The target is an archaeal Lrp/AsnC family transcriptional regulator.

Target sequence: MAFEDLTEFETRLFEWIRQSDFEEVPWKAARAAKAFKVSVEEVNEALAALTSKIPHNIYVHYEDGAIRISAER

Starting nanobody (VHH), numbered sequentially along the chain: QWQLVESGGGLVQAGGSLRLSCTASGFTFSNAAMGWYRQTAGNEREWVAFIDTWDIAEYADSVEGRFTISRDNAKNTVYLQMNSLKPEDTAVYYCAAKEIDYRTDGSRDYWGQGTPVTVSS

Structure prediction before any mutation:
């Protein structure tokens, strides 16, 4: 129900996370910020929005001392 | 009937360059995110680079600034341009694809057989 509540950038970030999950890679907001030409703050706000709006489709956990984020529909 | 075929590997001196290619068939390339991985003997496979269906690329810290991933959907091909090569880059390099089925929201992973790269000091 919450997918229709995503902004355009939140939708693009979700799909980027989903597509980049070949092998779990440590999350770095700076990589997304560089890729989308936005600030790290904008990336962190969008990620927080994803975890709030579609909590069953975003998974955040720690592994080997690093944050891992995966996405699925 | 799917295929991922890597080419372009070989022996090169440190500081040199190589360009790897990976040509796909048997699945919808434009719906696939593409990646490069590498593996040395006795170690787990290591992610190197990734490019999504919108041409957004990302890189492992160890290769950032030296390697460039790109794709050509018309040729069903992904490339890895490797510059400023170091002996530590010696590995078998694997092409990988994650095809997204937008009708089911499922995905399929495909792996190539690998192409060896040796960087001599």

All structures and changes in binding described here are computational predictions, not measurements.

The first mutant, F50L in CDR2, scores about the same as the starting design, which remains the template (the best design so far, on which each mutant is built). Binder Phe50 lies against target Gln19, Ser20 and Phe22, and the smaller leucine keeps the latter two contacts. Elsewhere, binder Glu58 gains a hydrogen bond to Ser20 and binder Ala96 meets Phe22, while binder Glu44 approaches the like charge of target Glu24. These gains and losses may offset one another.

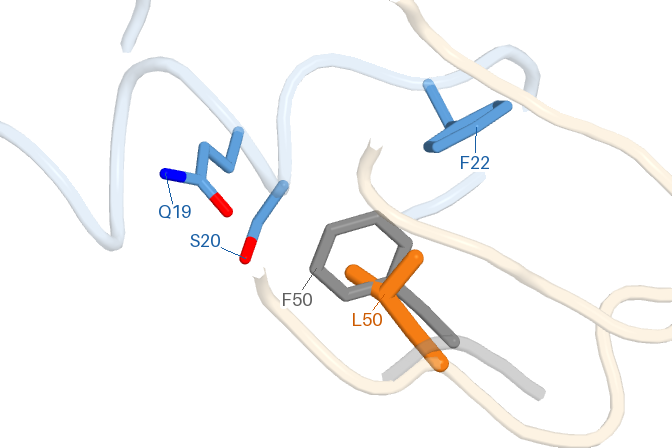
F50L beside target Gln19, Ser20 and Phe22, with the old side chain in gray, the new one in orange and target residues in blue. Throughout, dashed lines are the polar contacts of just the one model drawn; the text counts only contacts that most of the models share.

T53R, also in CDR2, is predicted to diminish binding. Thr53 rests against target Gln19 and hydrogen-bonds to it through both backbone and side chain. The arginine mutant cannot be placed reliably on the target, so its contacts are unknown, but a long, charged side chain is probably a poor substitute for a hydroxyl held close to the backbone.

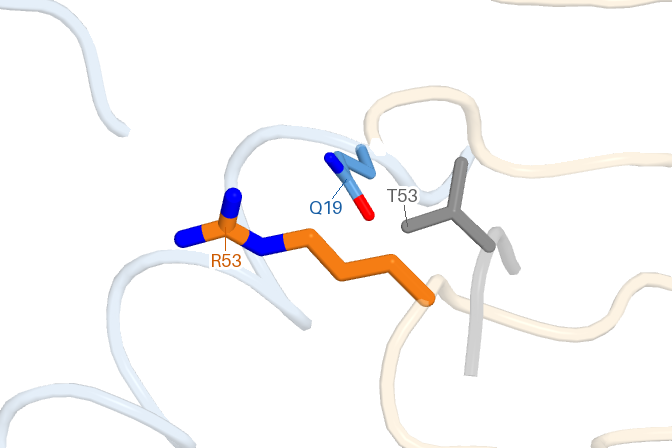
The T53R mutation with target Gln19.

With D52N in CDR2, predicted binding is weaker than that of the template. Asp52 contacts target Trp16 and Gln19, whereas the mutant yields no dependable model of the complex. Asparagine is nearly the same size and shape as aspartate, which suggests that the negative charge or the hydrogen-bonding pattern of the carboxylate matters here.

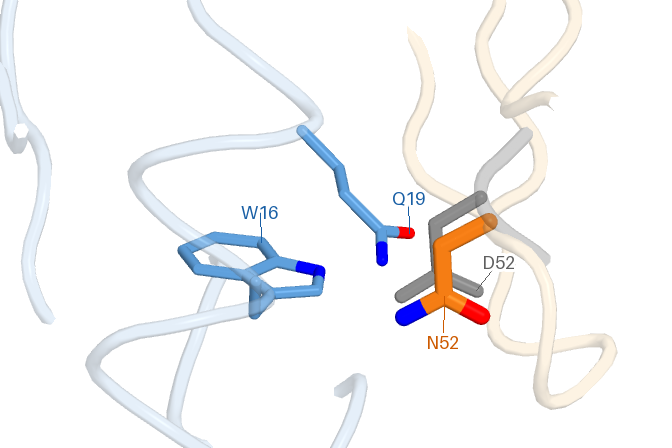
D52N alongside target Trp16 and Gln19.

The T53L mutant scores far below the template. Leucine has no hydroxyl with which to replace the side-chain hydrogen bond from Thr53 to target Gln19, and its binding geometry is left uncertain. Since arginine and leucine differ in charge but are both larger than threonine, the position may need a small hydrogen-bonding residue.

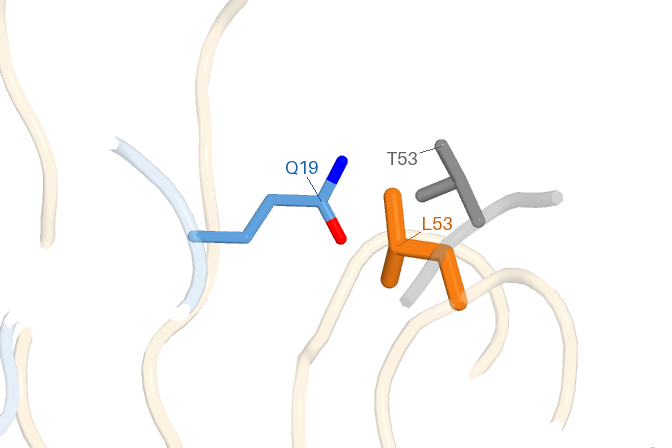
Close-up of T53L and target Gln19.

E58V in CDR2 is predicted to boost binding, and this mutant becomes the template. Glu58 lies against target Trp16 and Arg31 and forms a salt bridge with the arginine. Valine gives up the salt bridge but still touches both residues, and its compact nonpolar side chain may better suit the indole ring and the aliphatic stem of the arginine. Binder Tyr37 also gains a hydrogen bond to target Asp21, and binder Asp52 a salt bridge with target Arg12, so part of the benefit may be indirect.

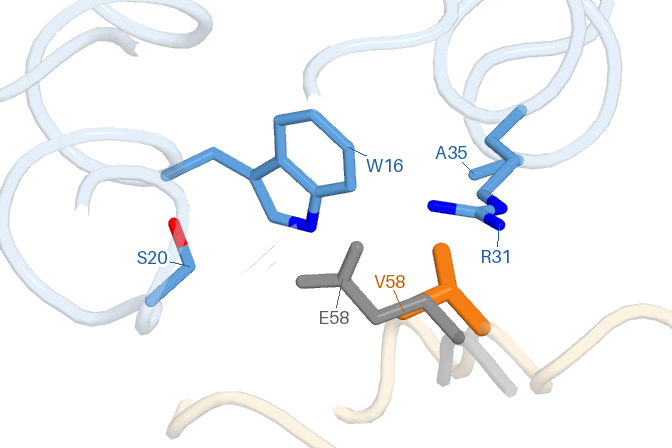
E58V among target Trp16, Ser20, Arg31 and Ala35.

Predicted binding is reduced when the CDR2 mutation I56E is added to the new template. Ile56 makes nonpolar contacts with Trp16 and Ala35, both in helices of the target. Glutamate only grazes these residues and target Arg12. The likely cost is lost hydrophobic packing, for which the nearby positive charge does not compensate.

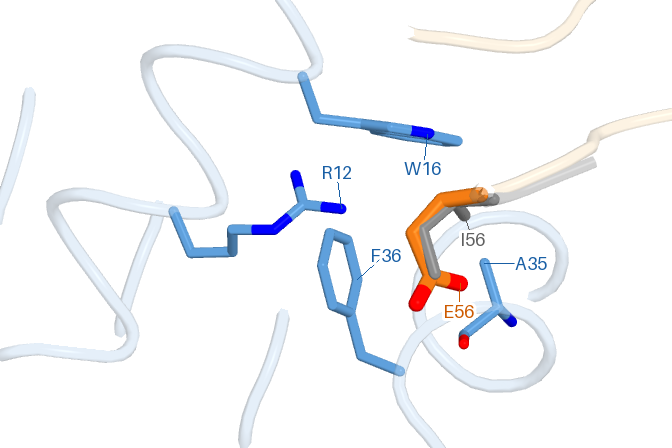
I56E with target Arg12, Trp16, Ala35 and Phe36.

In CDR3, D105G scores below the template. In the template, Asp105 forms a salt bridge with target Arg18 and lies against target Arg73. Glycine retains only a marginal contact with Arg18, although binder Ile100 gains a contact with target Gln19. Removing an acidic group from between two arginines plausibly weakens charge complementarity, and glycine may also loosen the loop.

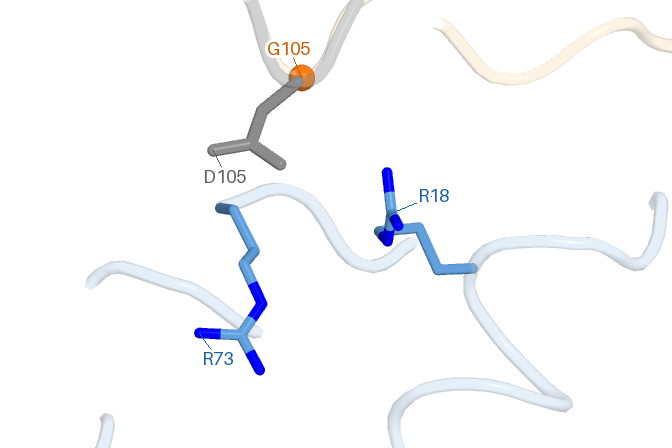
The D105G mutation beside target Arg18 and Arg73.

At the same position, D105L is predicted to diminish binding greatly. Leucine cannot reproduce the salt bridge from Asp105 to target Arg18, and no well-defined arrangement of the complex emerges. The larger penalty relative to glycine suggests that adding nonpolar bulk to this basic patch is more disruptive than simply removing the acid.

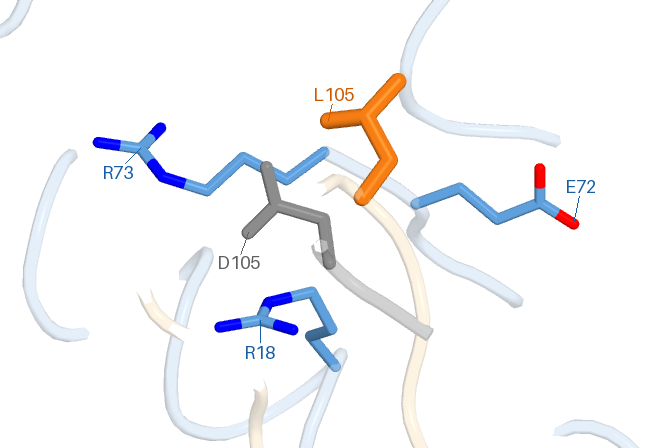
D105L near target Arg18, Glu72 and Arg73.

I100S in CDR3 leaves predicted binding essentially unchanged, and the template is kept. Ile100 leans on target Arg18, whereas serine makes only glancing contact with Arg18 and Gln19. Binder Tyr102 picks up a contact with target Arg73, but three binder residues lose interactions with the target: Tyr37 its hydrogen bond to Asp21, Lys98 its contact with Gln19, and Asp105 its salt bridge with Arg18. The contacts do not readily explain the neutral result, which cautions against treating any of them as indispensable.

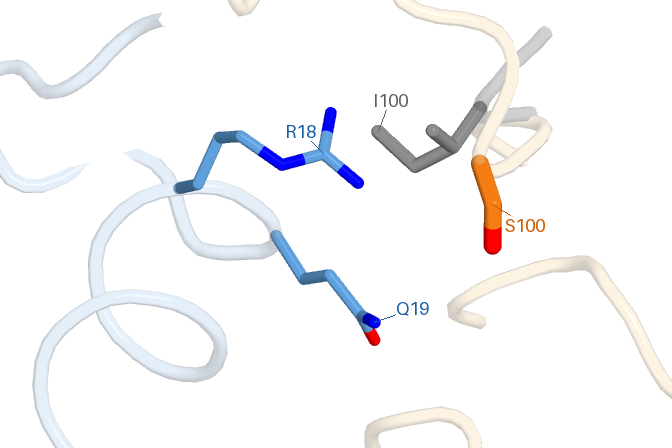
Close-up of I100S with target Arg18 and Gln19.

A33G in CDR1 scores above the template and is carried forward with E58V. Ala33 sits against target Gln19, and removing its methyl group leaves little of that contact, while binder Tyr102 gains a hydrogen bond to target Glu15. One interpretation is that the extra room lets Gln19 and the surrounding binder loops settle into a better fit.

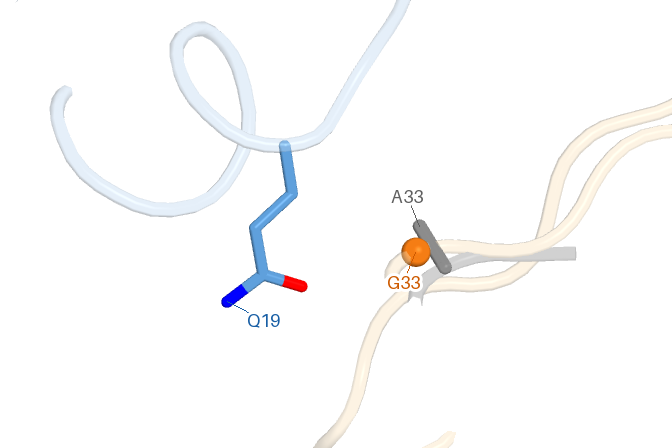
A33G next to target Gln19.

For the I100K mutant, predicted binding is much weaker. The packing of Ile100 against target Arg18 gives way to a backbone hydrogen bond. Binder Tyr102 loses its hydrogen bonds to target Glu15 and Gln19, binder Lys98 trades its Gln19 contact for a salt bridge with target Asp21, and binder Asp52 comes to touch Gln19. Because serine is tolerated on the earlier template, lost isoleucine packing is unlikely to be the whole cause. A positive charge beside Arg18 may instead displace CDR3.

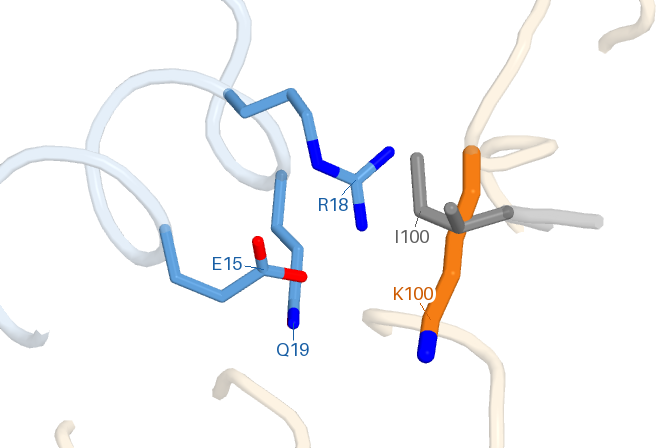
I100K with target Glu15, Arg18 and Gln19.

The CDR3 mutation K98Q reduces predicted binding. Lys98 lies against target Gln19, while glutamine instead hydrogen-bonds to the backbone of target Arg18. The new bond apparently does not make up for the packing or the charge of the longer lysine side chain.

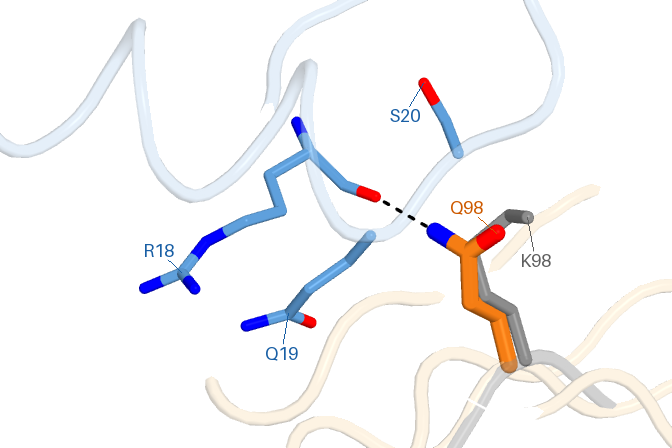
K98Q alongside target Arg18, Gln19 and Ser20.

D52P scores far below the template, in which Asp52 pairs with target Arg12 in a salt bridge and touches target Trp16. The modelled mutant complex is too uncertain for contacts to be assigned. Like asparagine, proline removes the charge, and its constraint on the backbone may additionally distort CDR2.

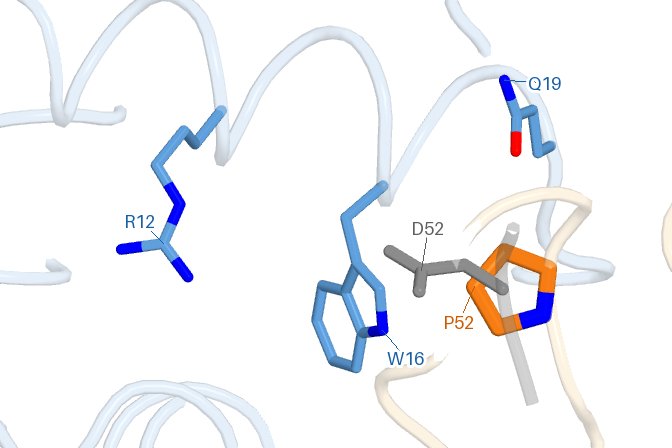
The D52P mutation with target Arg12, Trp16 and Gln19.

Predicted binding is sharply reduced by F50Y. In this template Phe50 contacts target Gln19 and Ser20. Tyrosine keeps Ser20 but exchanges Gln19 for target Asp21, forming hydrogen bonds to both its backbone and its side chain. These added bonds do not account for the outcome. Accommodating the hydroxyl may shift the ring unfavorably or cost more in desolvation than the bonds return.

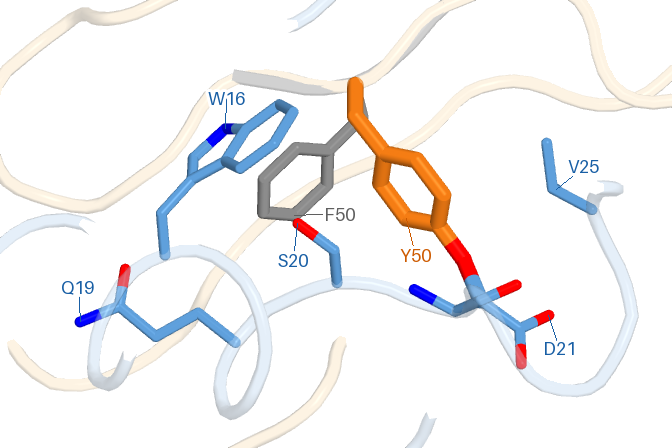
F50Y among target Trp16, Gln19, Ser20, Asp21 and Val25.

With T53S, predicted binding is stronger, and the mutation joins A33G and E58V in the template. Serine preserves the backbone and side-chain hydrogen bonds that Thr53 makes to target Gln19 and sheds only the packing contact. Together with the arginine and leucine mutants, this suggests that the hydroxyl is the useful feature and that additional bulk near Gln19 is a burden.

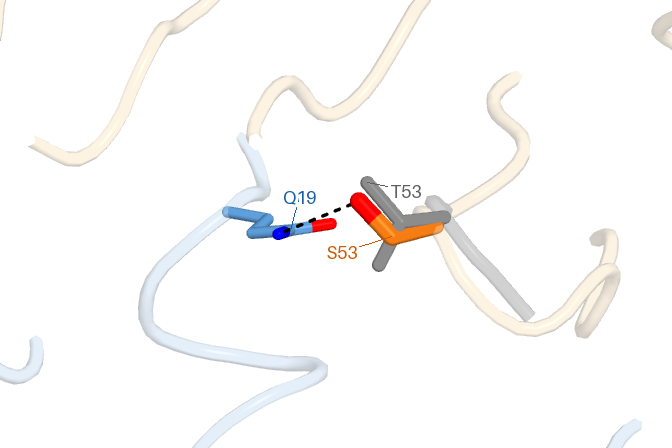
T53S beside target Gln19.

Y102L in CDR3 is predicted to diminish binding by a large margin. Tyr102 hydrogen-bonds to target Glu15 and Gln19 and rests on target Arg18. Leucine makes no persistent contact with the target, and a new backbone hydrogen bond between binder Asp105 and Arg18 does not compensate. The site seems to need the reach of the aromatic ring and its polar tip.

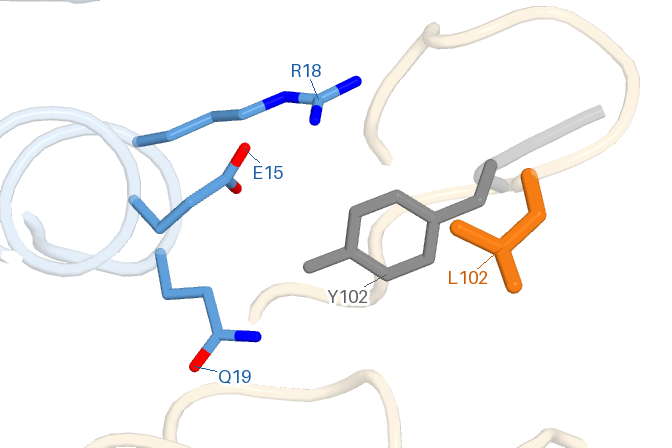
Close-up of Y102L with target Glu15, Arg18 and Gln19.

The F50N mutant scores below the template. Phe50 now contacts target Trp16, Gln19 and Ser20, whereas asparagine only brushes target Asp21, and binder Ile56 loses a backbone hydrogen bond to Trp16. With leucine tolerated in the starting design and both tyrosine and asparagine disfavored, position 50 appears to prefer a wholly nonpolar side chain.

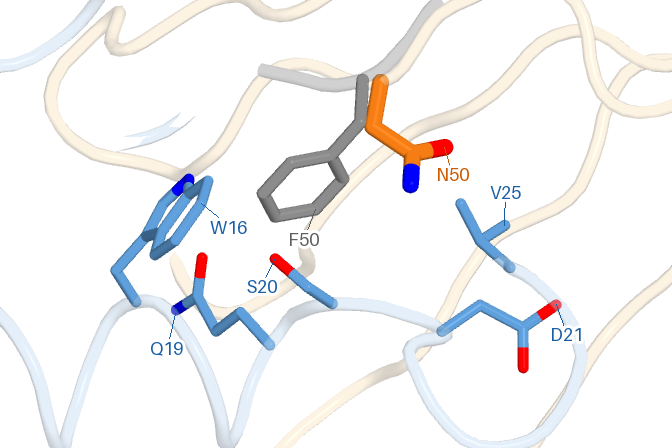
F50N with target Trp16, Gln19, Ser20, Asp21 and Val25.

The best design of the series combines A33G, T53S and E58V. It scores far above the starting design, and its interface is predicted with confidence.

Final sequence: QWQLVESGGGLVQAGGSLRLSCTASGFTFSNAGMGWYRQTAGNEREWVAFIDSWDIAVYADSVEGRFTISRDNAKNTVYLQMNSLKPEDTAVYYCAAKEIDYRTDGSRDYWGQGTPVTVSS

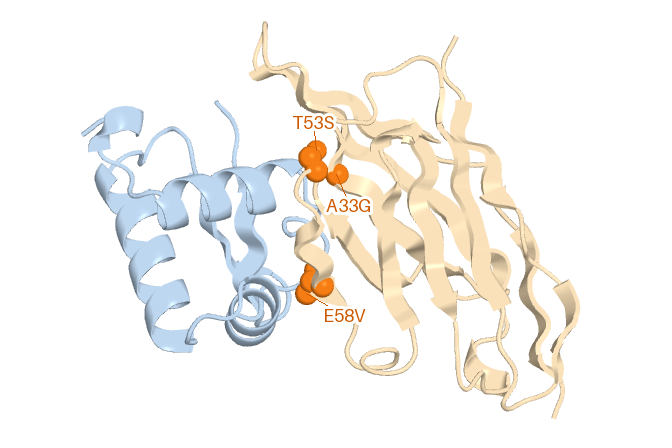
The whole final complex, with the target in pale blue, the binder in pale orange and the side chains changed by A33G, T53S and E58V as orange spheres.

The predictions favor a binder that surrounds target Gln19 with hydrogen bonds without crowding it. In the final model these come from the backbones of binder Asn31, Gly33 and Ser53, from the Ser53 hydroxyl and from Tyr102, which also reaches target Glu15, while binder Lys98 lies alongside. Glycine is preferred to alanine at position 33, a small hydroxyl residue suits 53, and lysine and tyrosine are best retained at 98 and 102.

Around target Trp16, the predictions favor nonpolar side chains, supplied by binder Phe50, Ile56 and Val58. Acidic residues are preferred at binder position 52, facing target Arg12, and at 105, facing target Arg18 and Arg73. Framework Asp61 and Glu64 form further modelled salt bridges with the target, although their contribution is untested.

The changes to avoid are bulky residues at 53, polar groups at 50, an acid at 56, loss of the acid at 52 or 105, and lysine at 100. An added hydrogen bond or salt bridge does not by itself improve predicted binding, and appears to be a poor trade when it disturbs the packing on target Trp16 or the network around target Gln19.